# Mutations at a two-helix minibinder interface on the tRNA-binding arm of bacterial valyl-tRNA synthetase

## Target and starting design

A phenylalanine lies at the centre of this site, on a target helix where its aromatic ring can be reached by a binder. Around it are tyrosines, isoleucines and a lysine. An arginine lies further along, and a loop containing an aspartate and a proline forms a separate contact area. The target was the tRNA-binding arm domain of a bacterial valyl-tRNA synthetase, and the binder was an 82-residue minibinder.

Target sequence: MANYKKDLGWGREYVIEYVEEFELIKSVVEKLRSLRGLFAIDPATRITVYSGSQLLQKYSQYLGFIAKCDVKKFNDGKLYEVKINQANSFGIDILSYVMDRVEEINKTNKEIASLEKQIGGLEKKLSNLKFIEHASVETVEESKENLSQRKIELENQREKLEVLNDKNED

Starting binder sequence: SPEEERQIKIMKKEKEIALLKFPISLVEGEMAYIEEQLRDKRGELSPQRIRSFKSEYRNNQKLLRAYKRQLRQAQRELAALQ

Predicted starting complex, target first:
């Protein structure tokens, strides 16, 4: 079987390099999506990130067109930092996009309380011998996955609360 | 050599085709995210935010059509070289 695209070699080496850059930019877009959701930032709101990363600058048109995100090099203010990998990170003035800080703190506290209750319930369920003995392996694994997801979300909400409560007087 | 020049053109066009898949994948991801928001979170969204999501979806549809047009053109040009 002759596959000229694979046999030429150039296409595969070239594709591999751009796949790594693509996965990085895809990770950036996914992080921006997550931040918009966590901090209730409207999809129409254009956001600015600050990064010295050459890759973010190289692909800034895609971030602008597709993610509504402008990339700038420098801001000496206090920024919420997002690390993608050792060489690539960005900062965002996340509080500037929060319309009502008090309302958002209240919503965050309510969500934390709800998550703590759900986690407690799942932990009790998973420690119950009757549940473990009677439930299918599938059902037990689903409960463990739900618990893991709730714990990750709780940590996100606690981090959001810390950001919202940060009294940057500078 | 004319044959070497043709092979170089083929490889450059194959690169162009591969690179077009990148913005297509990003746009498809954004559209999927918006679909998820409008399907799963609609009761939590204000009318203004629903309008914003729908507007962004339409913008991404336009981008997708434009990138797919470029991809099809590049594929036709590649076929003409072979």
């Amino acid at each position: 079987m002759a596959n000229y695209k694979k046999d030429l070699g150039w296409g595969r080496e070239y594709v591999i390099e751009y796949v790594e850059e693509f996965e990085l930019i895809k990770s950036v877009v996914e992080k921006l999506r997550s931040l918009r959701g966590l901090f209730a930032i409207d999809p129409a709101t254009r956001i600015t990130v600050y990064s010295g990363s050459q890759l973010l600058q190289k692909y800034s048109q895609y971030l602008g067109f597709i993610a509504k995100c402008d990339v700038k090099k420098f801001n000496d203010g206090k920024l919420y930092e997002v690390k993608i990998n050792q060489a690539n990170s960005f900062g965002i003035d996340i509080l500037s996009y929060v319309m009502d800080r008090v309302e958002e703190i209240n919503k965050t506290n309510k969500e934390i309380a709800s998550l703590e209750k759900q986690i407690g319930g799942l932990e009790k369920k998973l420690s119950n011998l009757k549940f473990i003995e009677h439930a299918s392996v599938e059902t037990v694994e689903e409960s463990k996955e739900n618990l893991s997801q709730r714990k990750i979300e709780l940590e996100n909400q606690r981090e959001k609360l810390e950001v919202l409560n940060d009294k940057n007087e500078d | 050599s004319p044959e070497e020049e043709r092979q170089i053109k083929i490889m450059k066009k194959e690169k162009e085709i591969a690179l077009l898949k990148f913005p297509i994948s990003l746009v498809e991801g954004e559209m999927a995210y918006i679909e998820e928001q409008l399907r799963d979170k609609r009761g939590e969204l204000s009318p203004q935010r629903i309008r914003s999501f729908k507007s962004e979806y339409r913008n991404n549809q336009k981008l997708l059509r434009a990138y797919k047009r470029q991809l099809r053109q590049a594929q036709r040009e590649l076929a003409a070289l072979q």

The central phenylalanine was target Phe22. In the starting model, helix 1 of the binder ran past target Tyr14, Tyr18, Phe22, Tyr62 and Ile66, and binder Glu30 formed a salt bridge with target Arg33. Helix 2 covered target Asp42 and Pro43 through binder Ser52, Phe53 and Glu56, while binder Leu63 packed against target Phe65.

All structures and binding effects described here were computed, and none has been tested by experiment. Each mutant was compared with the reference, meaning the best design up to that point.

## K15Y

The first mutant carried K15Y, in helix 1 of the binder. It was expected to reduce affinity strongly, so the starting design remained the reference. Binder Lys15 had packed against target Tyr14 and Tyr18, and its backbone had hydrogen-bonded to Tyr14. With tyrosine in its place, the model did not settle on a reliable placement of the binder, so no new contacts could be read. The mutation exchanged a flexible, charged chain for an aromatic one, but the contacts did not show why this was so costly.

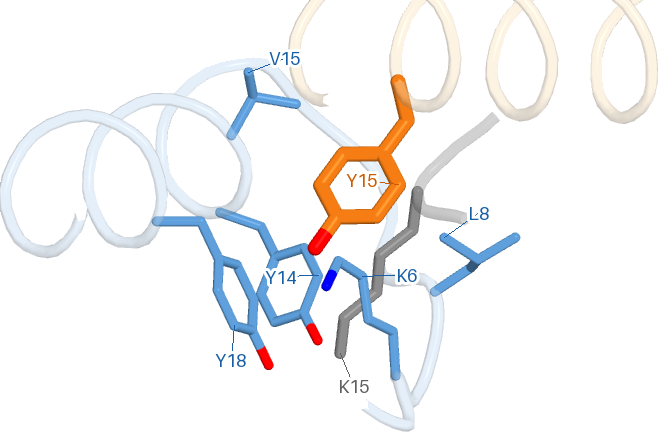
K15Y, with the old lysine in gray, the new tyrosine in orange and target Lys6, Leu8, Tyr14, Val15 and Tyr18 in blue. These views use one predicted model apiece and draw its polar contacts as dashes; the discussion ignores those that don't recur across predictions.

## P23K and F53L

This mutant combined P23K in helix 1 with F53L in helix 2. It was less likely to bind, by the model, and the reference was kept. Binder Pro23 had packed on target Tyr62; Lys23 touched both Tyr62 and Ile66. Binder Leu53 kept the contact with target Pro43 that Phe53 had made. The binder shifted, however, and binder Ser52 and Glu56 both lost their packing on Pro43. That loss probably contributed to the result, although new hydrogen bonds appeared from binder Lys15 to target Tyr18 and from binder Ser25 to target Lys26. The two mutations were not separated.

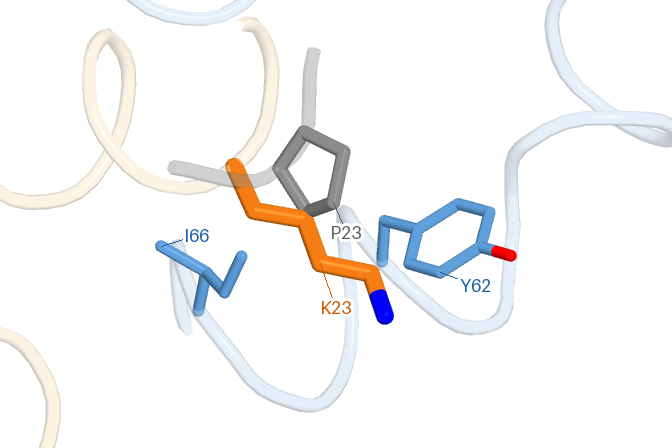
P23K, with the old proline in gray, the new lysine in orange and target Tyr62 and Ile66 in blue.

## E30Y

E30Y changed a residue near the end of the helix 1 contact surface. Computed binding went down sharply, and the mutation was not carried forward. Binder Glu30 had formed a salt bridge with target Arg33. A neutral tyrosine cannot replace that pairing of opposite charges, which may explain much of the loss. The mutant's placement was itself uncertain, so any contacts made by Tyr30 remained unknown.

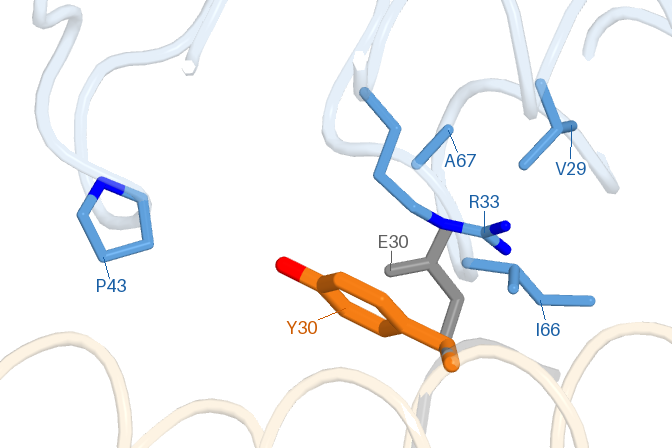
E30Y, with the variant laid onto the earlier design's pose and target Val29, Arg33, Pro43, Ile66 and Ala67 drawn.

## K15F and Q37M

Here K15F was paired with Q37M, both in helix 1. The pair was computed to be highly unfavorable, and the reference stood. Binder Lys15 again had its contacts with target Tyr14 and Tyr18 to lose, whereas binder Gln37 had made no lasting contact with the target. No dependable pose emerged for the mutant. The contacts therefore left the result unexplained, and the share due to each mutation could not be assigned.

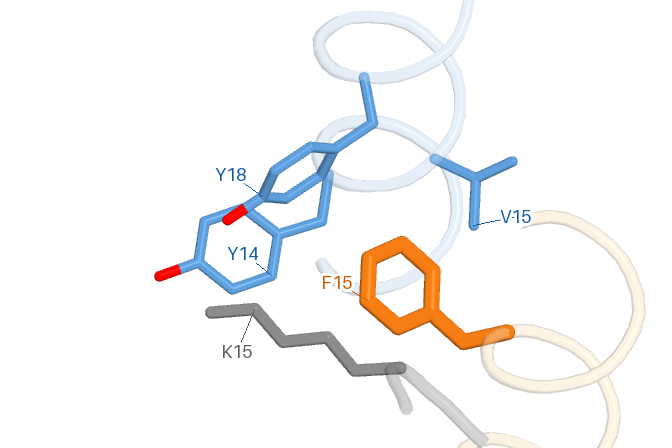
K15F, with the old lysine in gray, the new phenylalanine in orange and target Tyr14, Val15 and Tyr18 in blue.

## R49M

R49M lay in helix 2, facing the target's Asp42-Pro43 loop. The mutant outperformed the reference in silico and became the new reference. Binder Arg49 had only grazed target Ala40, Ile41, Asp42 and Pro43, while Met49 packed firmly against the last three. An uncharged, flexible side chain probably suited the nonpolar surfaces of Ile41 and Pro43 better than arginine did.

The binder also shifted. Binder Lys15 lost its packing and backbone hydrogen bond to target Tyr14, binder Leu19 moved from Tyr18 to Glu17, and binder Phe22 gained contact with target Val19. In this new reference, Lys15 formed a salt bridge with target Glu17.

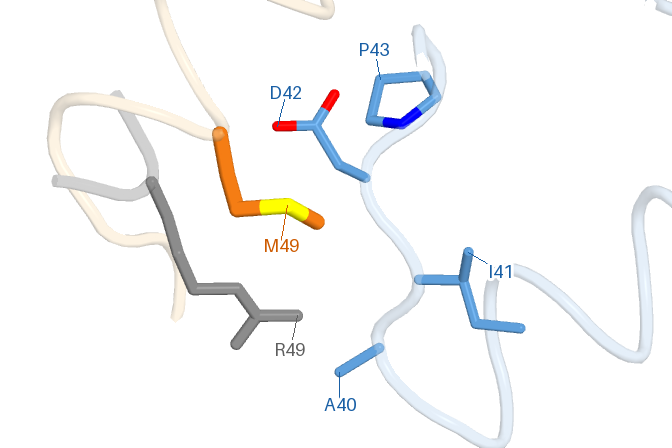
R49M, with the old arginine in gray, the new methionine in orange and target Ala40, Ile41, Asp42 and Pro43 in blue.

## L26T and V27D

This mutant introduced L26T and V27D side by side in helix 1. It was expected to reduce affinity by a large margin, and neither mutation was retained. Binder Leu26 had packed on target Phe22, Lys26, Tyr62 and Ile66. Thr26 kept only Ile66 from that group and added Val29. Binder Asp27, like Val27 before it, just brushed Ile66. The smaller, more polar threonine probably gave up useful nonpolar contact, and a charged aspartate beside an isoleucine may have added to the cost. The separate effects were not resolved.

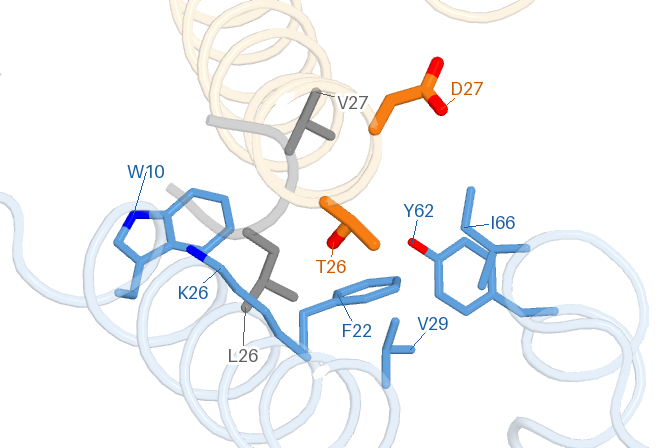
L26T and V27D, with old side chains in gray, new ones in orange and target Trp10, Phe22, Lys26, Val29, Tyr62 and Ile66 in blue.

## G29E

G29E added a charged side chain to helix 1 where there had been none. The mutant underperformed the reference in silico and was set aside. Binder Gly29 had made slight contact with target Arg33. Glu29 packed against target Lys26 and formed a salt bridge with it, but it also came close to target Glu30, which carries the same negative charge. Repulsion there may have offset the new attraction. In the shifted pose, binder Leu26 also lost target Tyr62, while binder Met11 gained target Trp10.

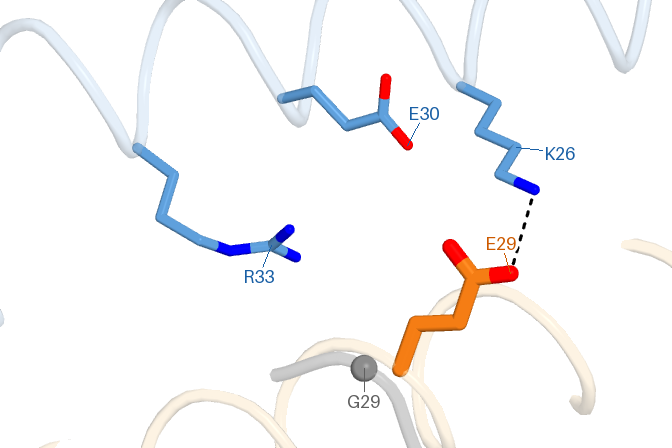
G29E, with the new glutamate in orange and target Lys26, Glu30 and Arg33 in blue.

## K15R

K15R exchanged one positively charged residue for another in helix 1. Computed binding was essentially unchanged, and the reference kept its lysine. Binder Lys15 had formed a salt bridge with target Glu17; the side chain of Arg15 instead hydrogen-bonded to the backbone of Glu17. The retained positive charge and continued contact with the same target residue plausibly account for the similar result.

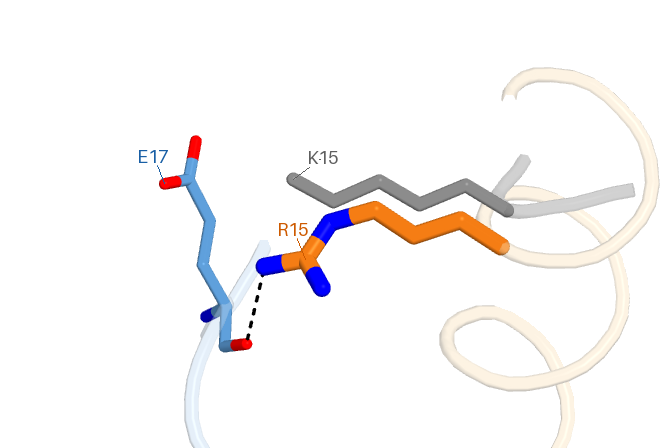
K15R, with the old lysine in gray, the new arginine in orange and target Glu17 in blue.

## Y67L

Y67L replaced an aromatic residue toward the end of helix 2. The mutant was about as likely to bind as the reference, by the model, and was not adopted. Binder Tyr67 and Leu67 both packed against target Trp10. This suggests that a nonpolar surface was sufficient here and that an aromatic ring was not essential.

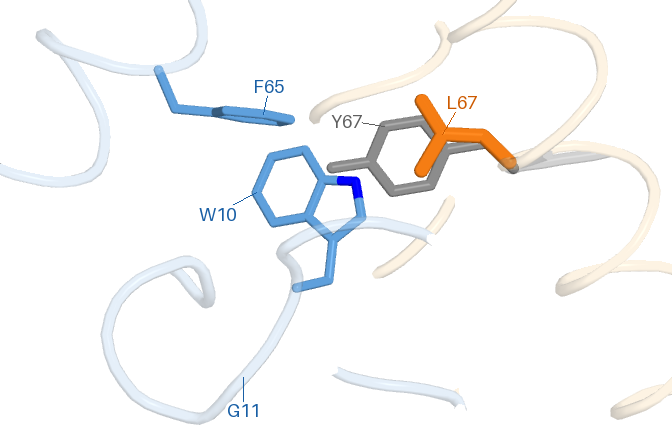
Y67L, with the old tyrosine in gray, the new leucine in orange and target Trp10, Gly11 and Phe65 in blue.

## L26I

L26I changed the shape of a helix 1 side chain while keeping it nonpolar and the same size. It was computed to be unfavorable, so Leu26 stayed in the reference. Binder Ile26 still packed on target Phe22, Tyr62 and Ile66 but lost the contact that Leu26 had made with target Lys26, and the pose shifted. The different branching may have fitted this surface less well, though the modest change in contacts gave only a partial explanation.

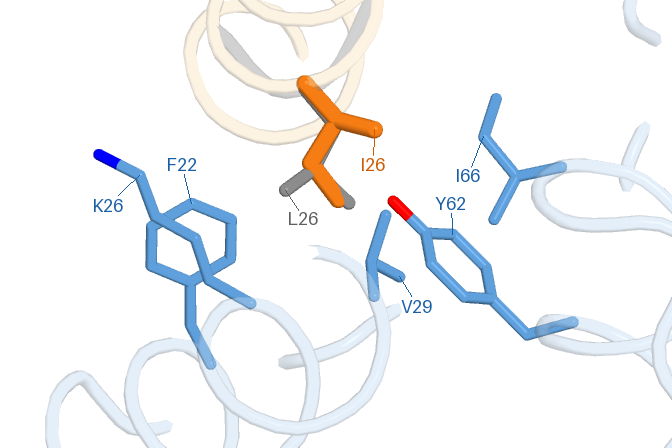
L26I, with the old leucine in gray, the new isoleucine in orange and target Phe22, Lys26, Val29, Tyr62 and Ile66 in blue.

## L26F and A66W

This mutant joined L26F in helix 1 to A66W in helix 2. Computed binding fell heavily, and the reference did not change. Binder Phe26 kept all four target contacts of Leu26, and its backbone gained a hydrogen bond to target Arg33. Binder Ala66 had lightly touched target Tyr4 and Leu8; Trp66 held no lasting contact. Elsewhere, binder Leu19 lost Glu17 and binder Phe22 lost Val19. These small losses did not readily explain so large a drop. Both new side chains were much bulkier, which may have disturbed the fit, but the mutations were not tested apart.

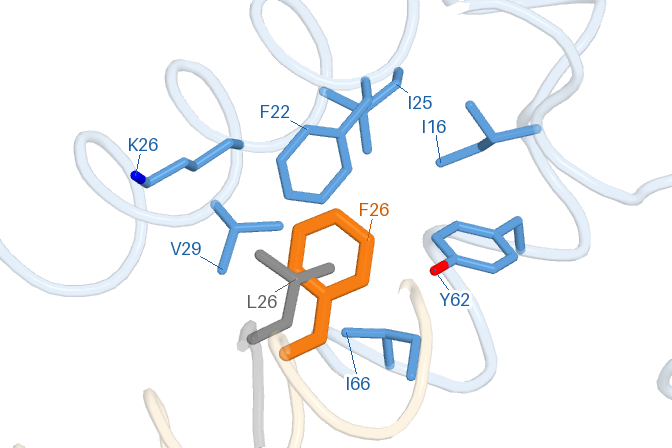
L26F, with the old leucine in gray, the new phenylalanine in orange and target Ile16, Phe22, Ile25, Lys26, Val29, Tyr62 and Ile66 in blue.

## S25V

S25V replaced a small polar residue in helix 1 with a nonpolar one. It was predicted to leave affinity nearly unchanged, and Ser25 was retained. Binder Ser25 had scarcely met target Phe22, while Val25 packed on both Phe22 and Lys26. The added contact brought no clear computed benefit, and the contacts alone did not show what balanced it.

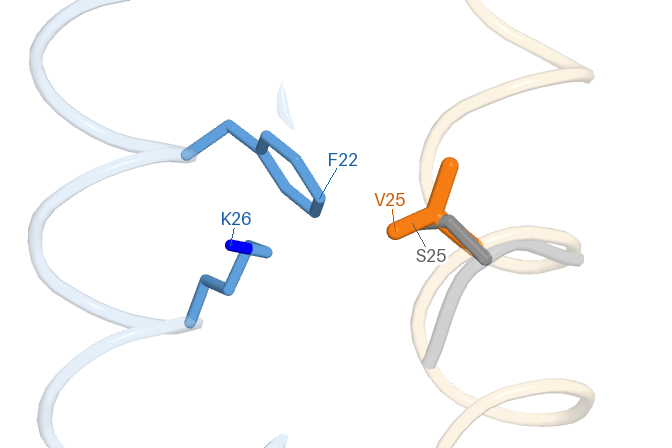
S25V, with the old serine in gray, the new valine in orange and target Phe22 and Lys26 in blue.

## E56M and A66I

E56M and A66I were both placed in helix 2. Together they made little difference to computed binding, and the reference was unchanged. Binder Met56 preserved the packing of Glu56 on target Pro43 and Ala44 but, being uncharged, lost the salt bridge with target Lys68. Ile66 made no stable contact. The binder shifted as well: binder Lys15 gained Tyr14 and Tyr18, while binder Leu26 lost Tyr62. Such exchanges may have balanced one another, so the result did not show that the salt bridge was unimportant.

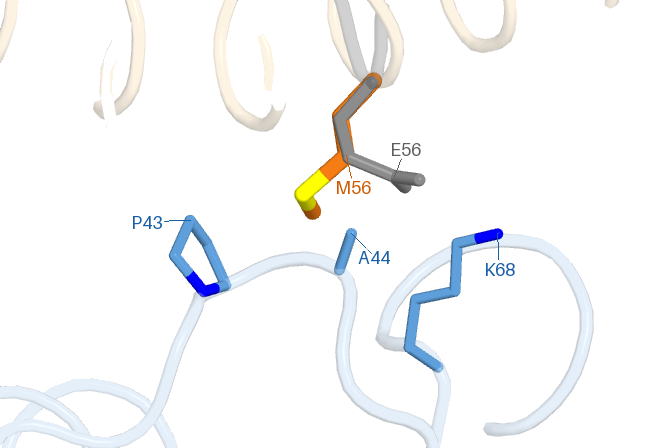
E56M, with the old binder laid onto the new pose and target Pro43, Ala44 and Lys68 drawn.

## Y33D and L63N

This mutant placed Y33D in helix 1 and L63N in helix 2. It was much less likely to bind, by the model, and was discarded. Binder Asp33 still packed on target Arg33, as Tyr33 had done. The clearer change was at position 63, where Leu63 had packed on target Phe65 but Asn63 barely reached it. A polar side chain was probably a poor match for that aromatic surface, although the contribution of Y33D could not be excluded.

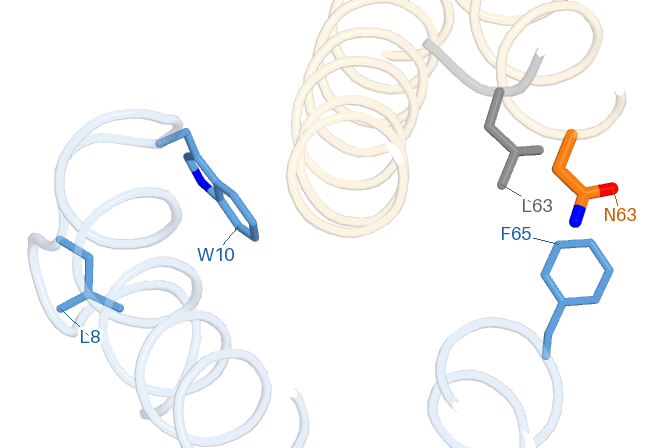
L63N, with the old leucine in gray, the new asparagine in orange and target Leu8, Trp10 and Phe65 in blue.

## L63M

L63M kept a nonpolar side chain at this helix 2 position. The mutant performed on a par with the reference in silico, and Leu63 was kept. Binder Met63 retained the packing on target Phe65 and extended it to target Trp10. Similar nonpolar character probably preserved the interaction, while the extra contact gave no evident gain.

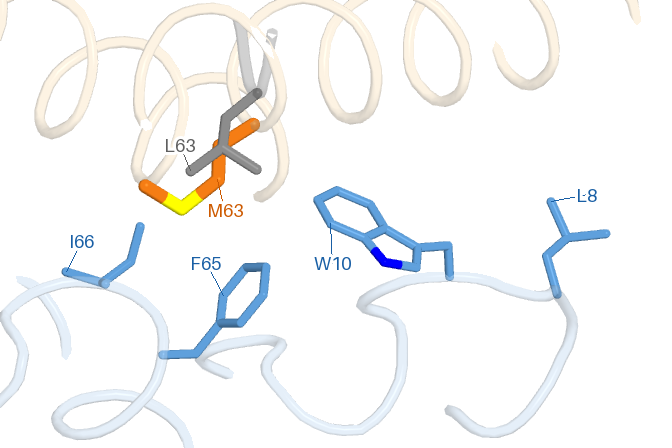
L63M, with the old leucine in gray, the new methionine in orange and target Leu8, Trp10, Phe65 and Ile66 in blue.

## K15Y and P23L

K15Y was introduced together with P23L, both in helix 1 and now alongside Met49. The double mutant was expected to enhance affinity and became the new reference. Binder Lys15 gave up its salt bridge with target Glu17. In return, Tyr15 packed on target Tyr14, Tyr18 and Phe22 and hydrogen-bonded to target Tyr59. Binder Pro23 had barely met target Tyr62, whereas Leu23 packed on both Tyr62 and Ile66.

The pose shifted, bringing binder Ala18 onto Tyr18 and binder Leu19 onto Phe22 and Tyr62. More aromatic and nonpolar contact probably favored this combination. K15Y alone had fared far worse in the starting design, but that background also lacked Met49, so the gain could not be credited to P23L or to either mutation by itself.

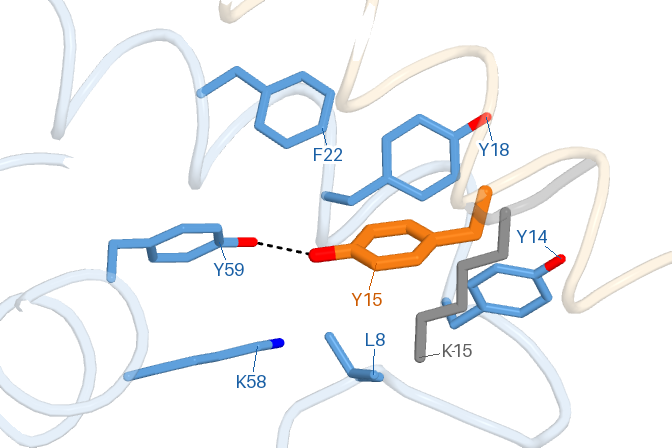
K15Y, with the old binder laid onto the new pose and target Leu8, Tyr14, Tyr18, Phe22, Lys58 and Tyr59 drawn.

## K12N and M49F

This mutant carried K12N in helix 1 and M49F in helix 2. Computed affinity stayed about level, and the reference was retained. Binder Lys12 had packed on target Trp10, a contact that the shorter Asn12 did not maintain. Binder Phe49 kept Met49's contacts with target Asp42 and Pro43 and added Ala40 and Ile41. A loss at one end of the interface may have offset a gain at the other, but the pair did not establish this.

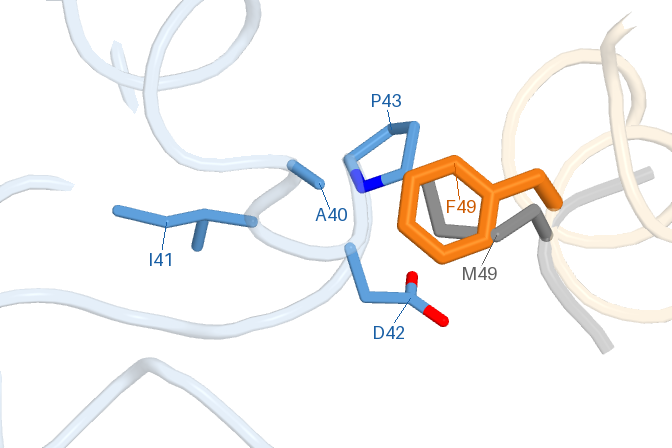
M49F, with the old methionine in gray, the new phenylalanine in orange and target Ala40, Ile41, Asp42 and Pro43 in blue.

## F22N and V27E

F22N and V27E placed two polar residues in the middle of helix 1. The mutant was computed to be strongly unfavorable and was rejected. Binder Phe22 had packed on target Phe22, Ile25 and Lys26. Asn22 kept only Phe22 and added a hydrogen bond to target Tyr18. Binder Val27 had packed on target Ile66, but Glu27 merely skimmed Phe65 and Ile66. Replacing nonpolar side chains with polar or charged ones probably weakened this greasy part of the interface, and one hydrogen bond did not make up for it in the model. The two effects remained combined.

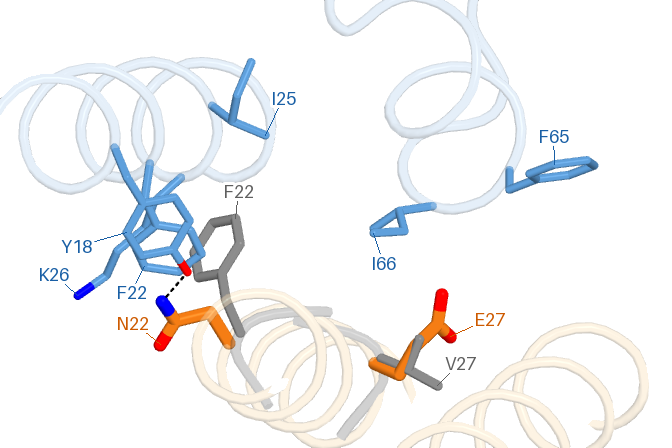
F22N and V27E, with old side chains in gray, new ones in orange and target Tyr18, Phe22, Ile25, Lys26, Phe65 and Ile66 in blue.

## Final design

The overall best design carried R49M, K15Y and P23L. It was predicted to bind far better than the starting design, and its modeled interface was confident.

Final binder sequence: SPEEERQIKIMKKEYEIALLKFLISLVEGEMAYIEEQLRDKRGELSPQMIRSFKSEYRNNQKLLRAYKRQLRQAQRELAALQ

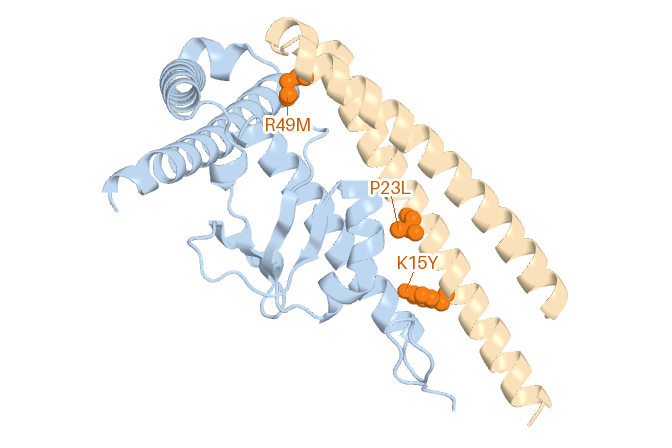
The whole final complex, with the target in pale blue, the binder in pale orange and side chains that differ from the start shown as orange spheres.

## What this target wants from a binder

The predictions favored a nonpolar strip along helix 1, facing target Tyr18, Phe22, Tyr62 and Ile66. Binder Leu19, Phe22, Leu23, Leu26 and Val27 formed most of it. Leucine was the best residue tried at position 26: isoleucine was worse alone, while threonine and phenylalanine were far worse in combinations. Polar replacements at 22 and 27 also accompanied large losses, though never in isolation.

Position 15 depended on its surroundings. Lysine and arginine were equivalent beside target Glu17, while tyrosine was favored only together with Leu23 in the Met49 background. Aromatic residues there should therefore be judged with their neighbors.

At the Asp42-Pro43 loop, the predictions favored an uncharged, nonpolar residue at position 49. Methionine improved on arginine, and phenylalanine held level when paired with K12N. Binder Ser52 and Phe53 supplied further contacts to this loop. Near target Phe65, position 63 accepted leucine or methionine, while asparagine appeared in a much weaker double mutant.

Charge was best placed selectively. Binder Glu30 matched target Arg33, and its replacement by tyrosine was strongly disfavored. A new glutamate at position 29 paired with target Lys26 but also approached target Glu30, and was disfavored. The salt bridge from binder Glu56 to target Lys68 was less clearly needed, since its loss alongside A66I left computed binding about the same. Overall, the predictions favored filling the nonpolar strip, keeping the Arg33 partner, and avoiding polar groups against the greasy center or bulky changes where leucine already fitted.